# Minibinder variants against a bacterial MEKHLA domain-containing protein

The target is a MEKHLA domain-containing protein from bacteria.

Target sequence: MPPSAPQTTLLARIDDCYRALSGHDLYCPDAIADRYHWLHAQAPYAILAHDASADPVFFYANRCALRCFKYSEDEMLALPSRLSAAPANRAERQRLLDAVAQRGIADGYSGQRVDKQGNRFVIHDGEVWQLGFGSSAGWGQAALFWPSPRHTVVLA

Starting binder: MSFVGQLEEIEREGKEKAPKMSREEFEKEMRPKLEKLFKKYFKPKTAERLTKKLLIPMQELFD

This is the structural model for those sequences.
Amino acid sequence: MPPSAPQTTLLARIDDCYRALSGHDLYCPDAIADRYHWLHAQAPYAILAHDASADPVFFYANRCALRCFKYSEDEMLALPSRLSAAPANRAERQRLLDAVAQRGIADGYSGQRVDKQGNRFVIHDGEVWQLGFGSSAGWGQAALFWPSPRHTVVLA
Amino acid sequence: MSFVGQLEEIEREGKEKAPKMSREEFEKEMRPKLEKLFKKYFKPKTAERLTKKLLIPMQELFD
């Protein structure tokens, strides 16, 4: 499904934050005319974001993310982010927190996630970045990851 | 064929071939295929970055 106008606005802001911190845009083929439609509806990697509240809730997920986590859009956008993750390794968690505090972005994230059915899957080389880094008005955190081929459904 | 469709074909090939070779042989075979695909659709520096990024999840096939 195409993104709504609010979803397009949010995704453009998420992309701006990513570019500012990483030095390049979120990955999209150069020839795609409607960049945010492609990132939302067709990209083969997951894009997620949760708010900055005390118990963060997802406010954005693209189609790939919904497929990986097996939630409907309405379900995902009501989901506390803590329910989508298995307990993290303490040293890895600390490395990510330090990198994000210092640079606003971290890569090389590896960890287990939990889908709606309680099944675990592994993320390899995920990226996490702050929304509003360097501003007193931080508004959340975003992530991206490419699903493993082991867990990708192949359709003819 | 779309970028996504071509990537899915490479991933399918990887799933089929991984049981038949070592991790090192797999990377040697799959890296050029990913690189060729990404260079077709992205600028050179981005294509290089994506090639490296996609090889990591594919290594999961070797448990």

All structures and effects on binding described here are computed, not measured.

## The binder's first and third helices

How does R12S+L50Y alter the binder's interaction with the target?

Prediction: The interaction is greatly diminished relative to the incumbent, here the starting design. Binder R12 only grazes target V154, whereas L50 rests against target Y27 and W146. The variant has no reliable placement on the target. Tyrosine may crowd those two rings, but the mutations' effects cannot be separated.

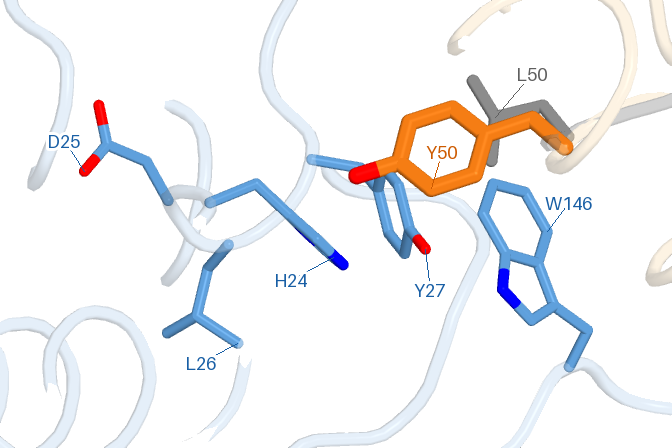
L50Y overlaid on the incumbent's pose near target Y27 and W146, with the old side chain gray, the new one orange and target residues blue. Only one of the repeated predictions is pictured each time, with dashes for its possible hydrogen bonds; the text goes by what most predictions agree on, which may be fewer bonds.

Does E11I gain or lose affinity?

Prediction: It loses much of its affinity. Binder E11, in helix 1, lies against target P149. Isoleucine seems a reasonable partner for proline, yet no dependable complex emerges, and the contacts do not explain why.

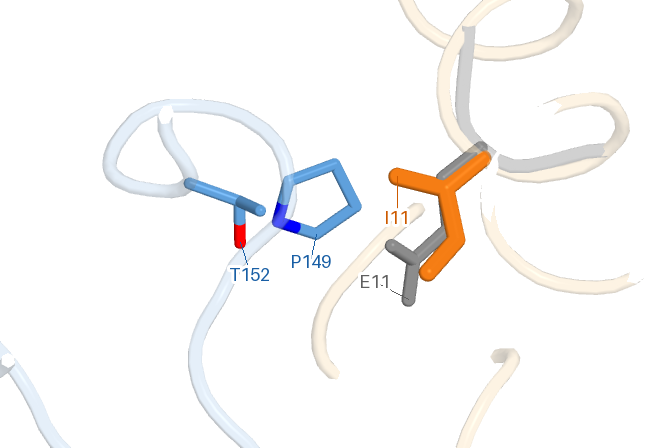
E11I overlaid near target P149 and T152.

Would I56S bind better or worse than the incumbent?

Prediction: Far worse, with an uncertain binding mode. Binder I56, in helix 3, covers target H124 and D125. Small, polar serine probably cannot supply that packing surface.

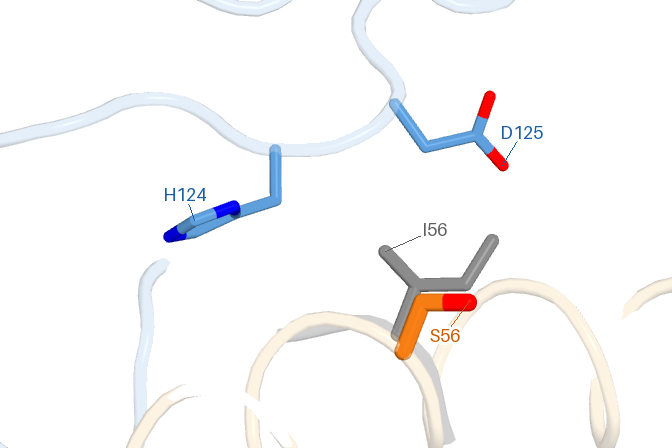
I56S overlaid near target H124 and D125.

What does P57Q do to the interaction?

Prediction: It weakens it sharply. Binder P57, in helix 3, meets target S148. Glutamine usually suits a helix better than proline, but this variant finds no clear position. Its long polar side chain may fit poorly here.

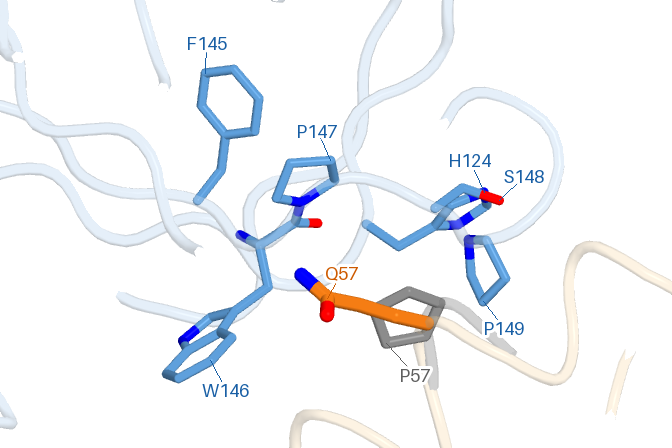
P57Q overlaid near target H124, W146 and S148.

Is affinity gained or lost with K15P?

Prediction: Lost, by a wide margin, and the docking becomes unreliable. Binder K15 leans on target P149. Proline shortens the side chain and lacks a backbone hydrogen-bond donor, so it may also distort helix 1.

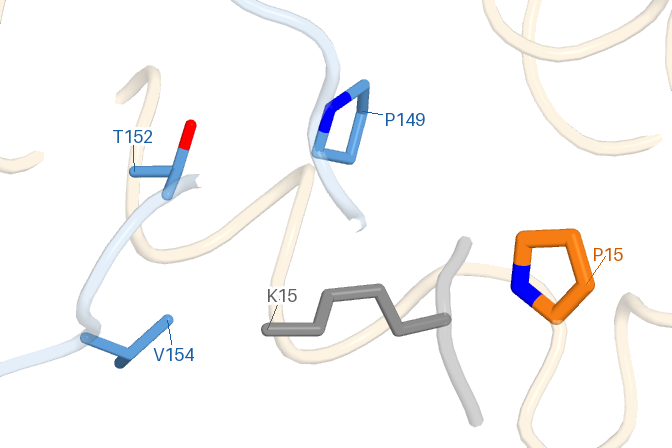
K15P overlaid near target P149, T152 and V154.

## Around target W146 and P29

Would L50M bind more or less tightly?

Prediction: Much less tightly, with no settled arrangement. Methionine is still hydrophobic, but it is unbranched and flexible. Together with the tyrosine variant, this suggests that leucine's particular shape suits target Y27 and W146.

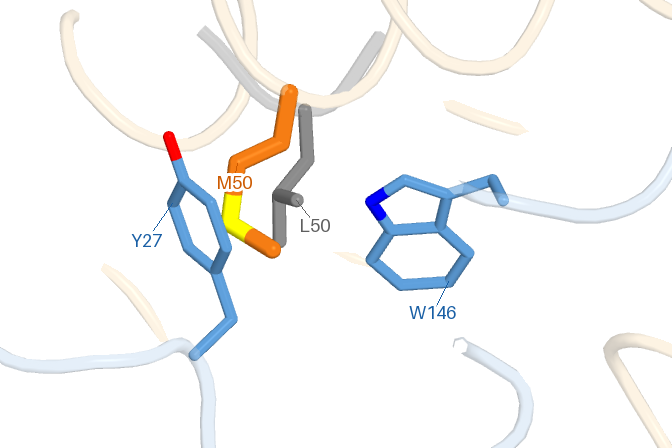
L50M overlaid near target Y27 and W146.

How does L54W change the interaction?

Prediction: It is strongly diminished. Binder L54, in helix 3, also touches target W146. The variant cannot be placed with confidence, perhaps because a second bulky indole has too little room.

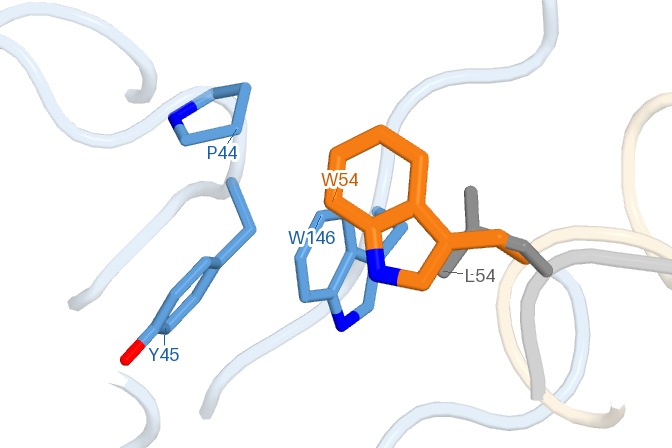
L54W overlaid near target P44, Y45 and W146.

Does Y41R raise or lower affinity?

Prediction: It lowers it greatly, leaving the complex ill-defined. Binder Y41, in helix 2, lies on target P29 and makes a backbone-to-backbone hydrogen bond with target D30. Arginine could in principle pair with that aspartate, but it gives up the aromatic face that probably suits the proline.

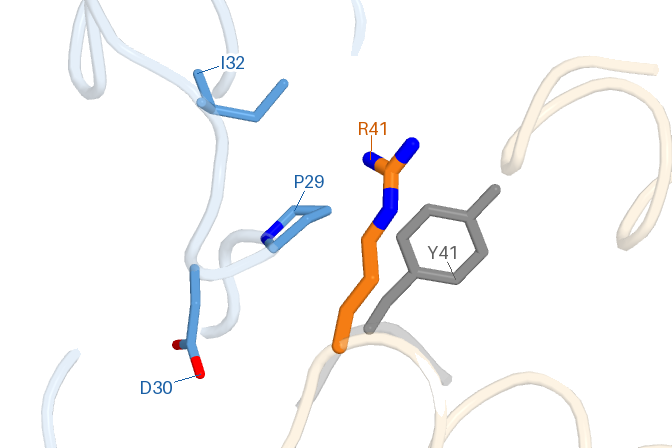
Y41R overlaid near target P29, D30 and I32.

## Binder position 3 and helix 3

Would F3K+K53Y bind better or worse?

Prediction: Far worse, without a credible docking. Binder F3, in helix 1, nestles against target P29, W38 and P44. Binder K53 touches target Y27 and W146, forms salt bridges with D125 and E127, and hydrogen-bonds to the D125 backbone. The pair puts a charge on a nonpolar patch and removes one from an acidic patch. Either could hurt.

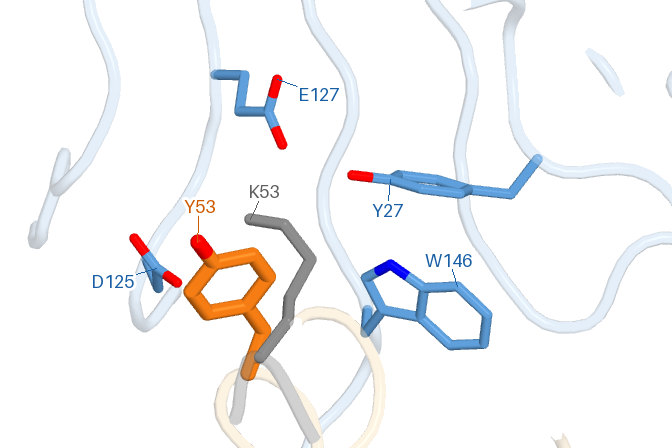
K53Y overlaid near target Y27, D125, E127 and W146.

How does F3W affect the interaction?

Prediction: It is greatly weakened, and the binder's placement is doubtful. Tryptophan keeps an aromatic ring for target P29, W38 and P44, but may be too large for the space.

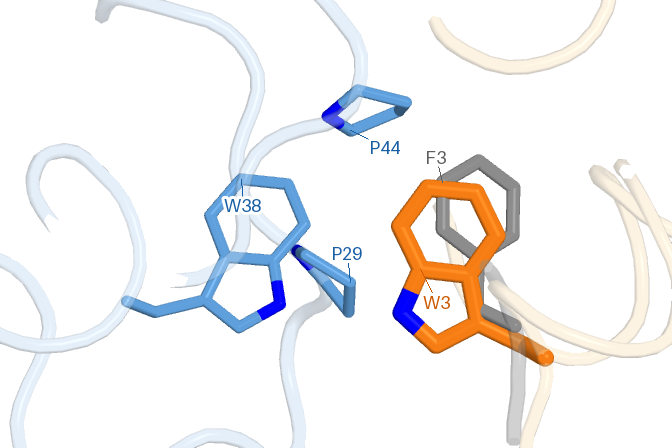
F3W beside target P29, W38 and P44.

Does F3V+R49N gain or lose affinity?

Prediction: It loses heavily and has no trustworthy binding mode. Valine offers less surface than binder F3, and asparagine is shorter than binder R49, which lies along target H24 and Y27. Lost packing is plausible at either site.

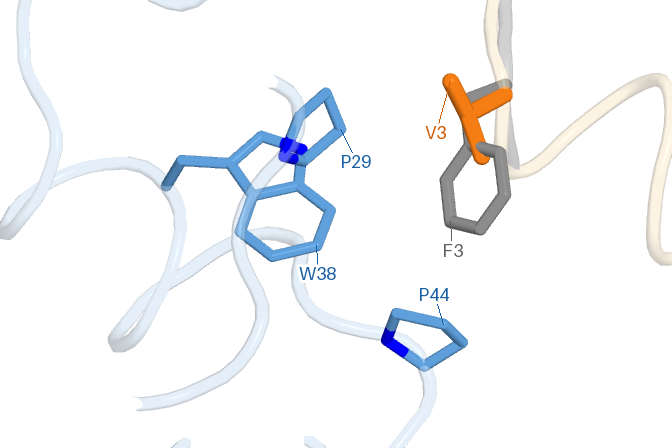
F3V overlaid near target P29, W38 and P44.

Would F3K alone bind better or worse?

Prediction: Far worse, again with no clear placement. A charged amine probably suits the target's proline and tryptophan patch poorly. Since F3K is enough for a large loss, the earlier pair says little about K53Y.

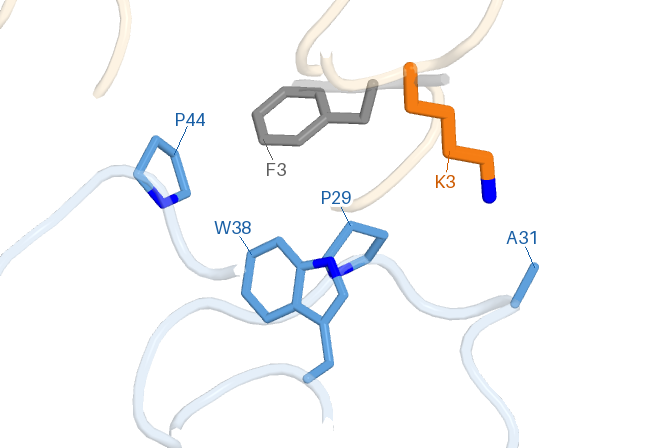
F3K overlaid near target P29, A31, W38 and P44.

What does F3M do to the interaction?

Prediction: It is much reduced, and the complex is uncertain. Hydrophobicity alone seems insufficient at binder position 3. Every replacement tried fares badly, suggesting that phenylalanine's size and flat ring both matter.

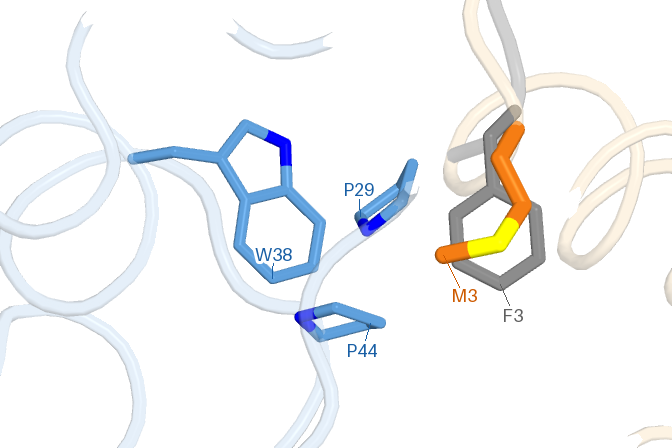
F3M overlaid near target P29, W38 and P44.

## Around target H124 and W146 to T152

Is affinity gained or lost with L7Y+E60D?

Prediction: It is gained, and this variant replaces the starting design as incumbent. In helix 1, binder Y7 keeps leucine's contact with target P44 and also reaches W146. In helix 3, binder D60 retains glutamate's hydrogen bonds to target H124 and S148 and its backbone hydrogen bond to R150. It loses the bond to H151, but adds packing on S148 and a salt bridge with R150.

Elsewhere, binder V4 shifts from target P44 to W38, binder E11 hydrogen-bonds to target T152, and the backbone of binder K43 bonds to target D30. The larger ring and the shorter acid may both help, but neither is tested alone.

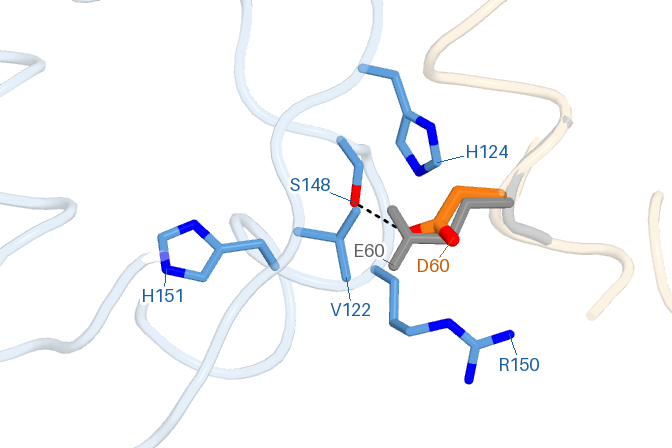
E60D beside target H124, S148, R150 and H151.

Would E11I bind better or worse than this incumbent?

Prediction: Better, and it is carried forward. Binder I11 gives up glutamate's packing and hydrogen bond with target T152, keeping only the contact with P149. The same mutation is strongly unfavorable in the starting design, so its value depends on context. Perhaps a nonpolar contact with P149 pays off only once L7Y+E60D steadies the interface.

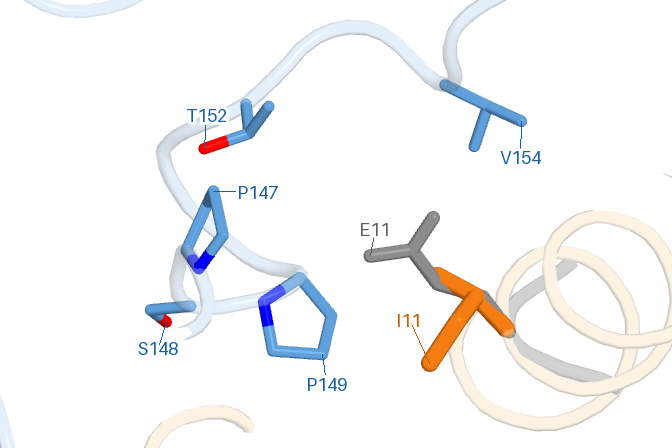
E11I beside target P149 and T152.

How does P57V alter the interaction?

Prediction: It is enhanced, and the mutation is kept. In the incumbent, binder P57 only skims target H124, W146, S148 and P149, whereas V57 sits firmly against H124 and W146. Binder F3 also reaches target W146, binder R49 hydrogen-bonds to target H24, and binder K53 adds packing on target D125. A compact nonpolar side chain may fit better than proline or glutamine, although glutamine was tried only in the starting design.

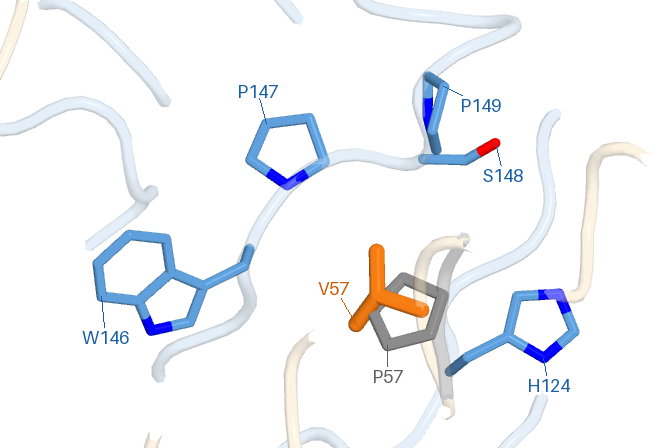
P57V beside target H124, W146 and S148.

## The whole interface

The best design carries L7Y+E11I+P57V+E60D. It is predicted to bind far better than the starting design, with a confidently modelled interface.

Final binder: MSFVGQYEEIIREGKEKAPKMSREEFEKEMRPKLEKLFKKYFKPKTAERLTKKLLIVMQDLFD

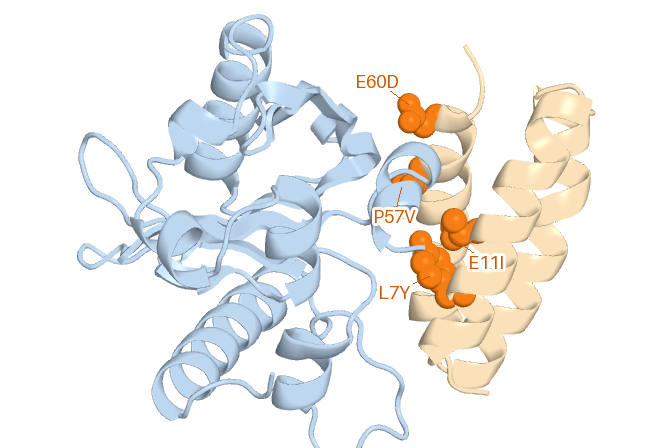
The final complex, with the target pale blue, the binder pale orange and the changed side chains as orange spheres.

The predictions favor aromatic and nonpolar packing around target W146, supplied by binder F3, Y7, L50, L54 and V57. Phenylalanine is preferred at binder position 3, where it also covers target P29, W38 and P44, and leucine at positions 50 and 54. Binder Y41 offers a ring to target P29, and binder I56 covers target D125. Isoleucine at binder position 11 is favored against target P149, but only with L7Y+E60D present.

The modelled charges are complementary: binder K53 faces target D125 and E127, and binder D60 faces target R150, though neither is tested in isolation.

The predictions disfavor tryptophan, methionine or lysine at binder position 3, proline at 15, arginine at 41, methionine at 50, tryptophan at 54, serine at 56 and glutamine at 57. All these losses arise in the starting design, and E11I shows that such a verdict can change with the surrounding residues.